User: The target is the ribosomal L7Ae/L30e/S12e/Gadd45 family protein from Savagea.

Target sequence: MSYEKVAKANQTIIGIKQTLKTIRAGKAVEIVIAHDADANLLLPILEEANKRQLPVTYVESKKALGEAAGIQVAASIVTLIE

Starting nanobody, numbered sequentially: QVQLVESGGGLVQAGGSLRLSCAASGSLFSGKVVGWYRQAPGKQRELVAAITYLGSAGYADSVKGRFTLSRDNAKNTVYLQMNSLKPEDTAVYYCNVIDIENYWGQGTQVTVSS

Modelled complex:
């Protein structure tokens, strides 16, 4: 039900650059990543999330993840903050 | 109990190739991104390649074009093909899932002589 968690989240950040900034600022609670995303774009996020022991949730589709986040484009990554 | 076993390391001359394997017990890799890390003496462990469950692989700039990561989900195993090895690639190599609960194995030593 990881898509539902995104849809119900109070605050989210979308995109690689904003996610990196949010992780580095210590504000990220969880990272949601689509398996059909380009892994080269994900690598810096994965490294930072692993170093900080952030929960990482995997979902199948960029399209469905974007829809869950309430945007009209696909999302490779959605970052939950609280 | 979850276990990871890295293998395939060794001593090679610069320009040589090695193929690393990482086998995990149970279904540890199922539905997860798996990464290969390396740690040289006196340095921090760094992520050099990662592969999604659907097979999309990404690489650090320092290894791009030389390393190829693949996975066999039926065997719960990932492979790192390392070509055109350089002395700077000398390190202990580890595999692991990218998840909050990390399970580190012993690693496998790769030594590249000039």

Model: Every structure and every rise or fall in binding here is a computed prediction, with no measurement to confirm it.

User: The first trial puts Leu54Arg and Asp99Tyr into the binder. What happens?

Model: The pair is a predicted loss. Arg54 keeps leucine's contact with target His35 but leaves Asp36, and Tyr99, like the aspartate, only grazes the target. Elsewhere, hydrogen bonds to target Asn50 and Glu47 disappear, which may explain the loss.

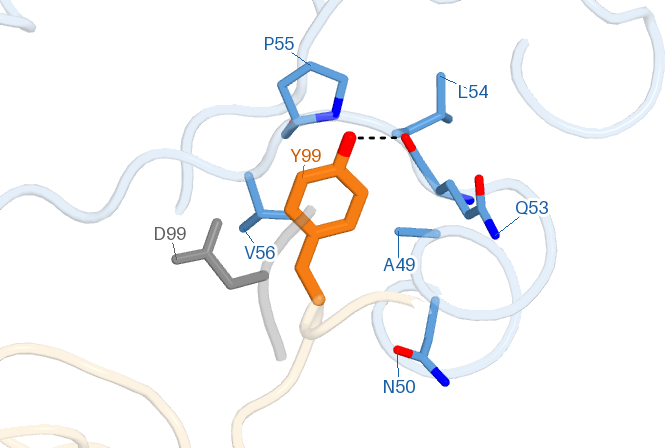
Asp99Tyr near target Asn50 and Val56, with the old side chain gray, the new one orange and target residues blue. Each close-up shows one of several predicted models, with close polar atoms joined by dashes; the text goes by what most predictions agree on, which may be fewer bonds.

User: What about Lys32Gly, Ser56Asp, Tyr59Phe and Asp99Leu?

Model: They are far inferior by the score, with no reliable docking. Ser56 had hydrogen-bonded to the backbone of target Ala37 and Ala39. Aspartate cannot donate such bonds and would sit near target Asp38, a possible cause among four changes.

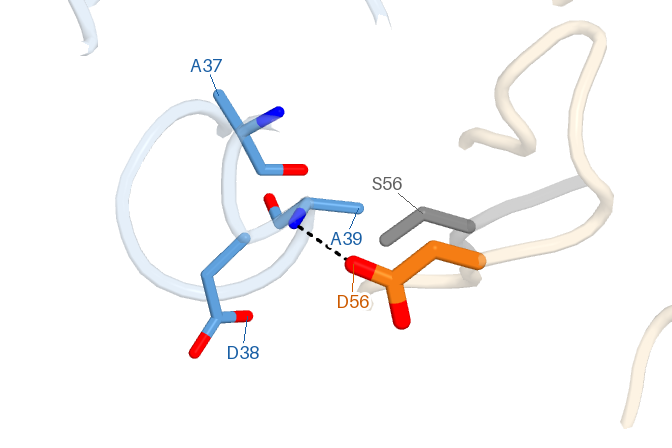
Ser56Asp beside target Ala37, Asp38 and Ala39.

User: And Leu54Tyr with Ala57His?

Model: A large predicted loss follows, and the binder's placement becomes uncertain. Leu54 had rested against target His35 and Asp36, with Ala57 skimming Ala39 and Asn40. The rings may crowd this CDR2 loop.

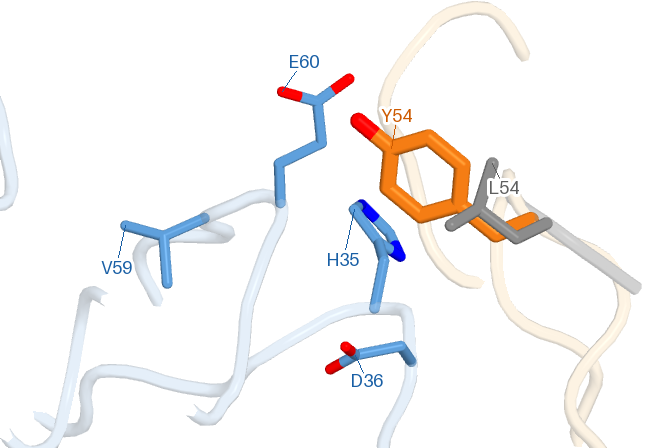
Leu54Tyr laid onto the earlier pose, near target His35, Asp36 and Glu60.

User: Suppose Leu54Tyr comes with Ser56Gln instead?

Model: That is computed to be unfavorable. Tyr54 does fit, touching target His35 and hydrogen-bonding to Glu60. However, Gln56 loses serine's bonds to the target backbone, perhaps because it is too long, and binder Leu47 loses its bond to target Glu47.

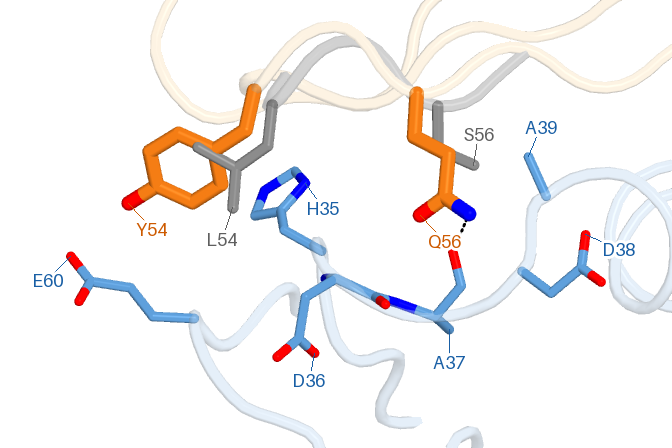
Ser56Gln and Leu54Tyr around target His35 to Ala39 and Glu60.

User: How does the trial of Lys32Ser and Ile98Asn go?

Model: It brings a large predicted gain and becomes the incumbent. Ser32 lies against target Tyr58, as lysine did. In CDR3, Asn98 gives up isoleucine's contact with target Leu46, keeps the main-chain bond to Tyr58 and adds a hydrogen bond to the backbone of target Leu54. Binder Asn96 and Trp104 also engage target Asn50. An amide plausibly suits the exposed backbone here, though neither mutation is tested alone.

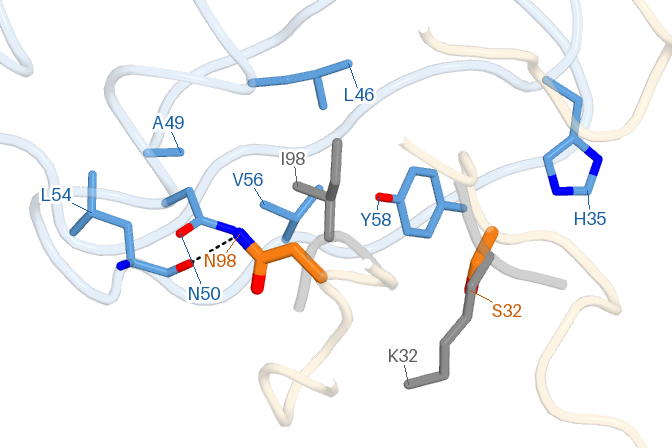
Ile98Asn and Lys32Ser near target Leu46, Leu54 and Tyr58.

User: Next come Ser56Gly, Ala57Leu, Gly58Pro and Asn98Ser.

Model: This set is far inferior to the incumbent by the score, and no dependable complex emerges. Glycine removes the hydroxyl that bonded to target Ala39, proline constrains CDR2, and Ser98 may fall short of target Leu54. Any could contribute.

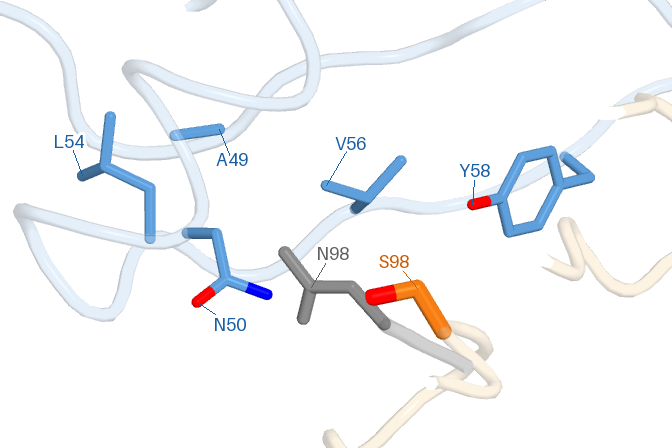
Asn98Ser laid onto the earlier pose, near target Leu54, Val56 and Tyr58.

User: What do Val33Trp and Tyr53Asp do?

Model: They are computed to be strongly unfavorable. Where valine touched target Tyr58, Trp33 also reaches Ile33, His35, Leu42 and Leu46, and Asp53 adds a hydrogen bond to His35. Yet binder Thr52 and Ser56 lose their hold on target Ala39. The bulky indole may be displacing CDR2.

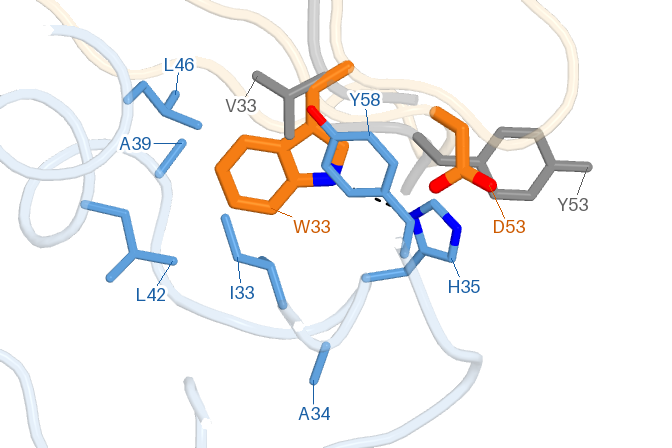
Val33Trp and Tyr53Asp among target Ile33, His35, Leu42, Leu46 and Tyr58.

User: How about Ser32Lys with Asp99Glu?

Model: The result is a predicted loss. Lys32 still meets target Tyr58, but Glu99 lacks the main-chain bond that Asp99 makes with target Val56 in the incumbent. Binder Asn102 also releases target Asn50, suggesting a less well seated CDR3.

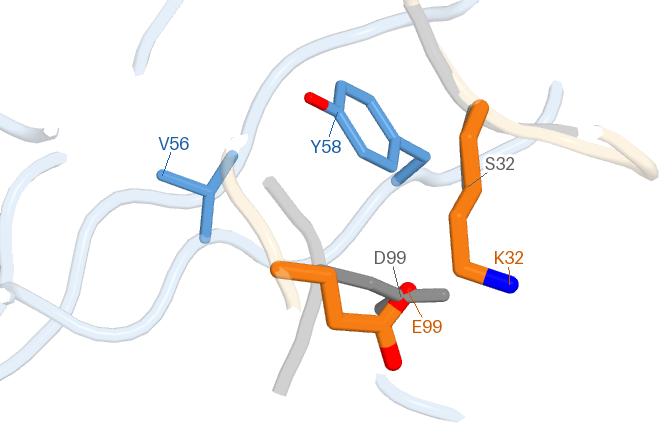
Asp99Glu and Ser32Lys beside target Val56 and Tyr58.

User: And Gly31Ser, Leu54Ile, Gly58Tyr and Ile100Val?

Model: By the score they are much inferior, and the model cannot settle on a pose. Gly31 had bonded through its backbone to target His35, and Gly58 lay near target Ala39, Asn40 and Leu43. A tyrosine may not fit there, though the cause is unresolved.

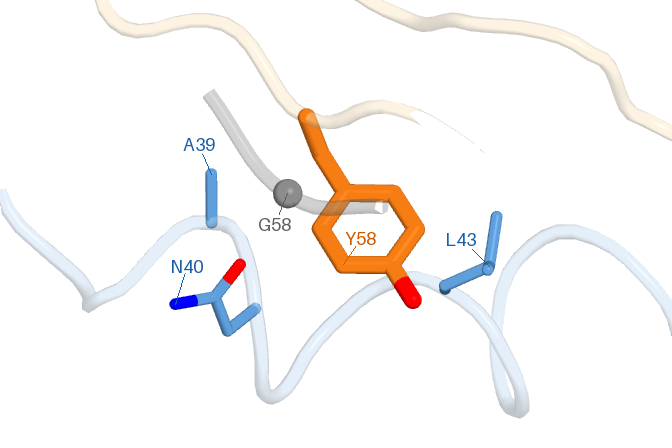
Gly58Tyr with target Ala39, Asn40 and Leu43.

User: What if Leu54Arg and Asp99Tyr are tried on the current incumbent?

Model: Now they are computed to be favorable, and both are carried forward. Arg54 keeps target His35 and Asp36 and adds a hydrogen bond to the backbone of Glu60. Tyr99 lies against target Thr57 and Tyr58, while the main-chain bond to Val56 passes to binder Ile100. The same pair lost in the first trial, so its value apparently depends on Ser32, Asn98 or both.

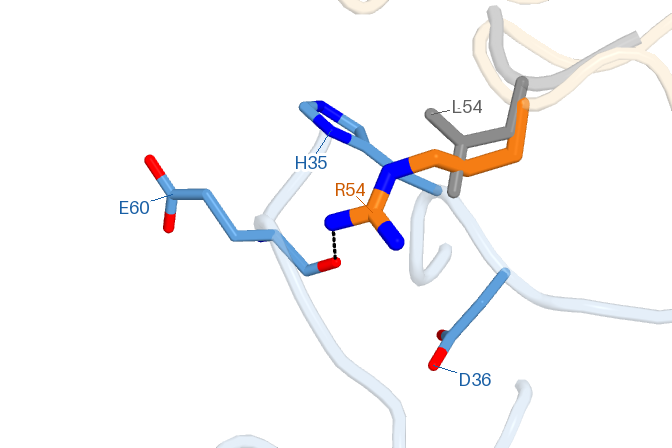
Leu54Arg near target His35, Asp36 and Glu60.

User: What comes of Gly31Arg, Val33Thr, Asn98Lys and Ile100Lys?

Model: The predicted loss is large, with no trustworthy structure. Threonine puts a hydroxyl where Val33 met target Leu46 and Tyr58, and Lys98 replaces an amide nestled against target Val56. Both may fit poorly, but the other two mutations could matter as much.

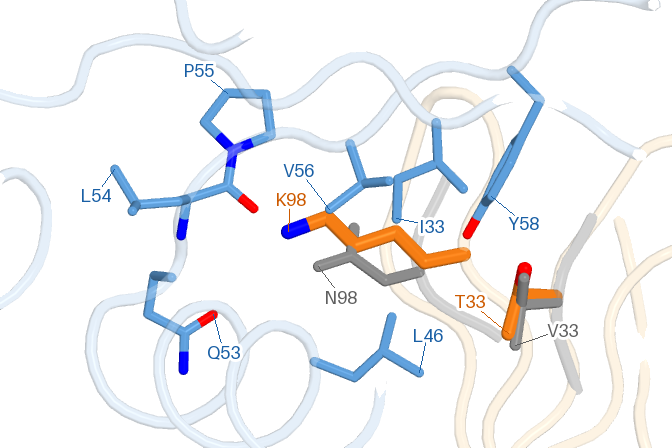
Asn98Lys and Val33Thr laid onto the earlier pose, near target Leu46, Val56 and Tyr58.

User: Then Gly31Asn, Ser32Tyr, Arg54Leu and Gly58Leu?

Model: These are computed to be highly unfavorable and leave the docking undetermined. Three small residues grow, including those beside target His35 and Tyr58, and arginine's reach to target Glu60 is removed. Crowding is a reasonable guess.

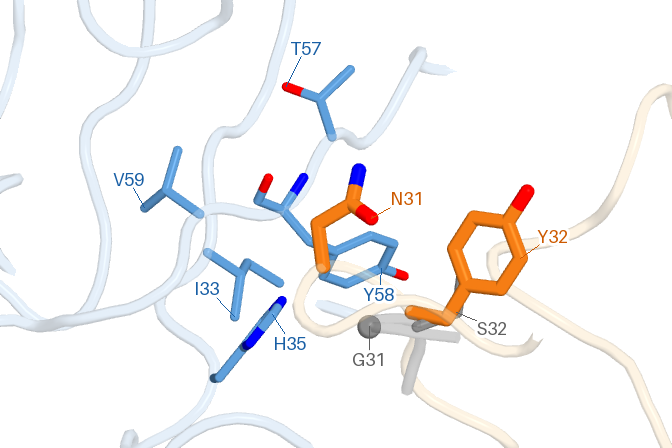
Gly31Asn and Ser32Tyr laid onto the earlier pose, near target His35 and Tyr58.

User: How does Asn98Lys fare with Ile100Gly?

Model: That variant is far inferior by the score. Lys98 preserves the hydrogen bonds to target Leu54 and Tyr58, but Gly100 loses the main-chain pairing with Val56, and binder Tyr99 slips off target Thr57. Glycine's flexibility may loosen CDR3, although lysine could share the blame.

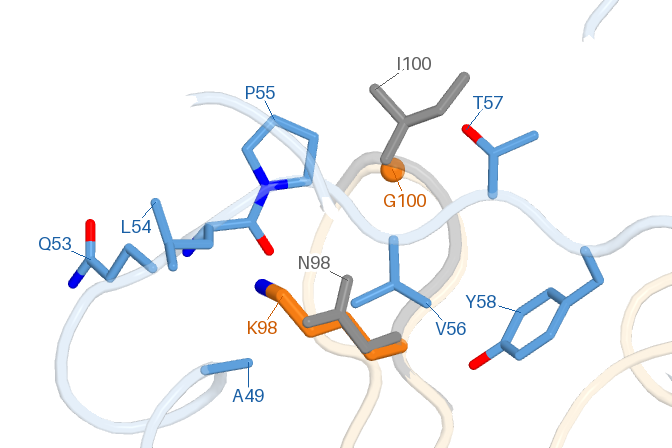
Asn98Lys and Ile100Gly along target Leu54 to Tyr58.

User: What about Ser32Ala, Ala57Val, Ile100Arg and Asn102Pro?

Model: Together they give a predicted gain, making a new incumbent. Ala32 stays against target Tyr58, Val57 remains peripheral, and Arg100 retains the main-chain bond to target Val56. Pro102 trades a hydrogen bond to target Asn50 for close contact with Asn50 and Gln53. Binder Tyr37, Asn96 and Asn98 now all hydrogen-bond to Asn50, which may outweigh Gly31 losing its bond to target His35. No single mutation can be credited.

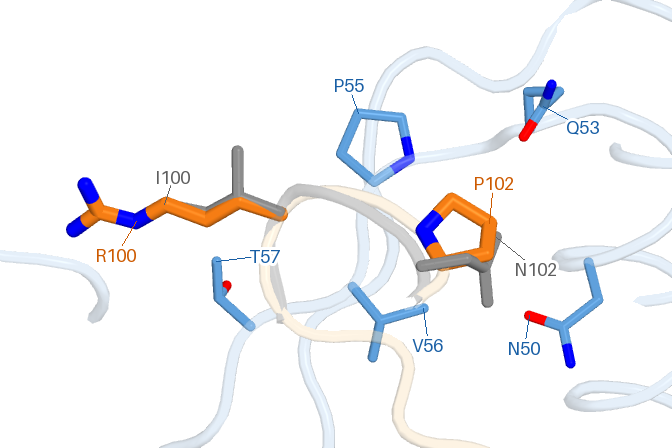
Ile100Arg and Asn102Pro near target Asn50, Gln53 and Val56.

User: And Ala32Ser with Tyr53Phe?

Model: The score is essentially unchanged, so the incumbent stays. Ser32 still touches target Tyr58 and Phe53 still touches target His35, suggesting that neither position depends on a hydroxyl.

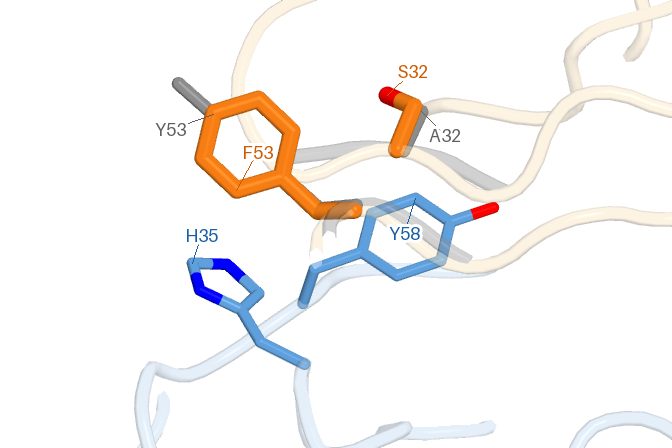
Ala32Ser and Tyr53Phe beside target Tyr58 and His35.

User: What happens with Ala32Lys and Arg54Leu?

Model: Restoring these starting residues is computed to be unfavorable. Each keeps its target neighbors, Tyr58 for Lys32 and His35 and Asp36 for Leu54. Binder Gly31 regains its bond to His35, but Tyr53 leaves that residue, and Asn98 exchanges its bonds to target Asn50 and Leu54 for one to Leu46. The cost may therefore be indirect.

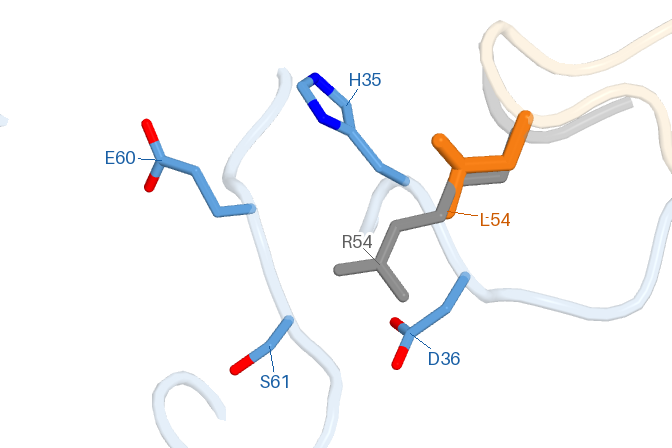
Arg54Leu near target His35, Asp36 and Glu60.

User: How do Ser56Asn, Val57Phe, Asn96Asp and Asn98Leu compare?

Model: They produce a steep predicted loss, without a credible pose. Leu98 has no polar side chain for target Asn50 or the nearby backbone, and the residues bonding to Asn50 from position 96 and to target Ala39 from position 56 change too. Losing several polar anchors at once is a likely explanation.

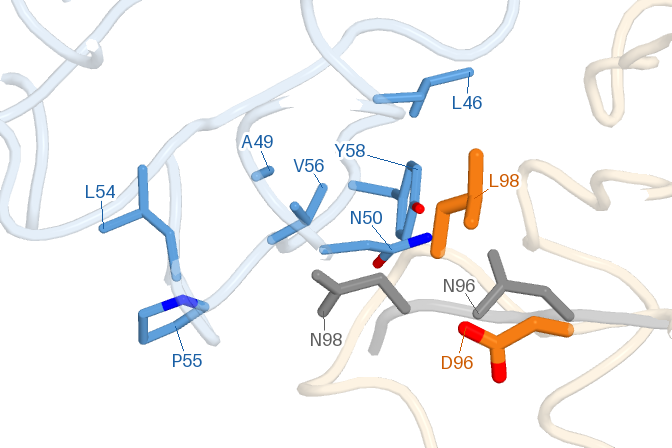
Asn98Leu and Asn96Asp laid onto the earlier pose, near target Asn50, Leu54 and Val56.

User: And Ser56Gln with Gly58Ala?

Model: This pair is inferior by the score. Ala58 makes firmer contact than glycine with target Ala39 and Leu43, but Gln56 again forfeits serine's bond to the Ala39 backbone. Both trials containing Gln56 lose, which points toward a short hydrogen-bonding side chain here.

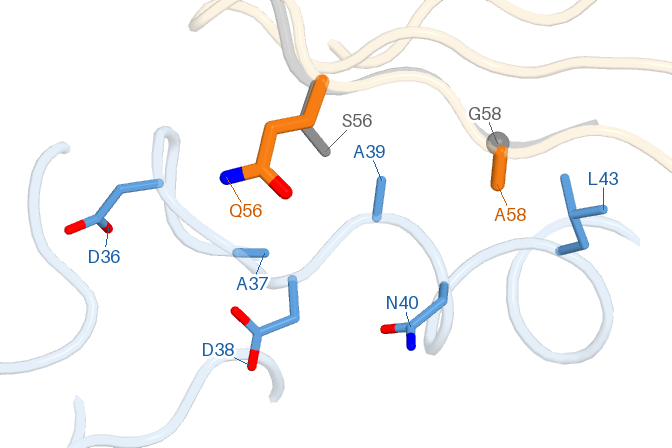
Ser56Gln and Gly58Ala near target Asp38, Ala39 and Leu43.

User: What about Gly31Ile and Asn96Gly?

Model: They are computed to be very unfavorable. Neither new residue holds a lasting contact, so the bond from position 96 to target Asn50 is gone. The binder seems to shift: its Phe29 meets target Tyr58 and Glu60, while Val33 leaves target Leu46, and Tyr53 and Arg54 leave His35.

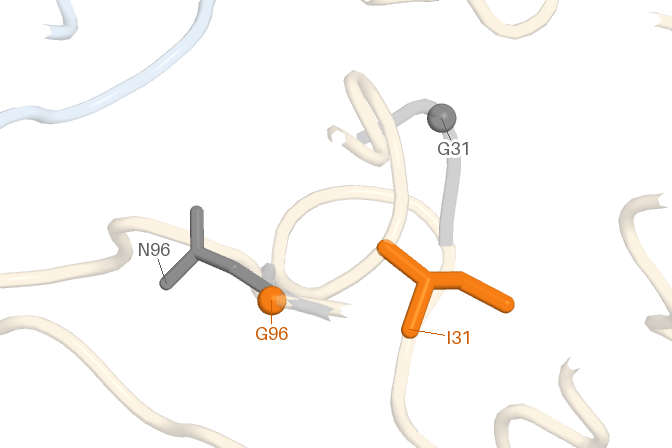
Gly31Ile and Asn96Gly with the old binder laid onto the new pose, and no target residue close enough to draw.

User: Which design is best overall, and what does this target want?

Model: The incumbent from the fourteenth trial is far superior to the start by the score, with a confidently modelled interface. It carries Lys32Ala, Leu54Arg, Ala57Val, Ile98Asn, Asp99Tyr, Ile100Arg and Asn102Pro.

Final sequence: QVQLVESGGGLVQAGGSLRLSCAASGSLFSGAVVGWYRQAPGKQRELVAAITYRGSVGYADSVKGRFTLSRDNAKNTVYLQMNSLKPEDTAVYYCNVNYREPYWGQGTQVTVSS

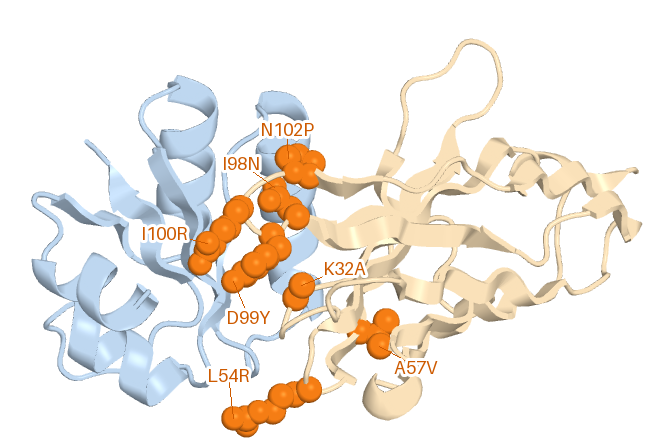
The final complex, with the target pale blue, the binder pale orange and side chains that differ from the start as orange spheres.

The predictions favor a CDR3 that follows the target backbone from Leu54 to Tyr58. Binder Asn98 supplies an amide, Tyr99 a ring against target Tyr58, and position 100 a main-chain bond to Val56, which isoleucine and arginine both provide. Target Asn50 is best surrounded by hydrogen-bonding partners, namely binder Tyr37, Asn96 and Asn98, with Pro102 and Trp104 alongside.

In CDR1, they favor alanine or serine at 32 and a compact, nonpolar Val33 against target Leu46 and Tyr58. In CDR2, they favor an aromatic ring at 53 against target His35, Arg54 beside His35 and Asp36 once Ser32 and Asn98 have been introduced, and a short Ser56 bonding to the Ala39 backbone. Framework Leu47 covers target Leu43 and Glu47.

The predictions argue against replacing binder Ser56, Asn96 or Asn98, enlarging Gly31 or Gly58, and placing lysine at 32, tryptophan at 33 or glycine at 100. Each of these is seen only alongside other mutations, so they are cautions drawn from combinations.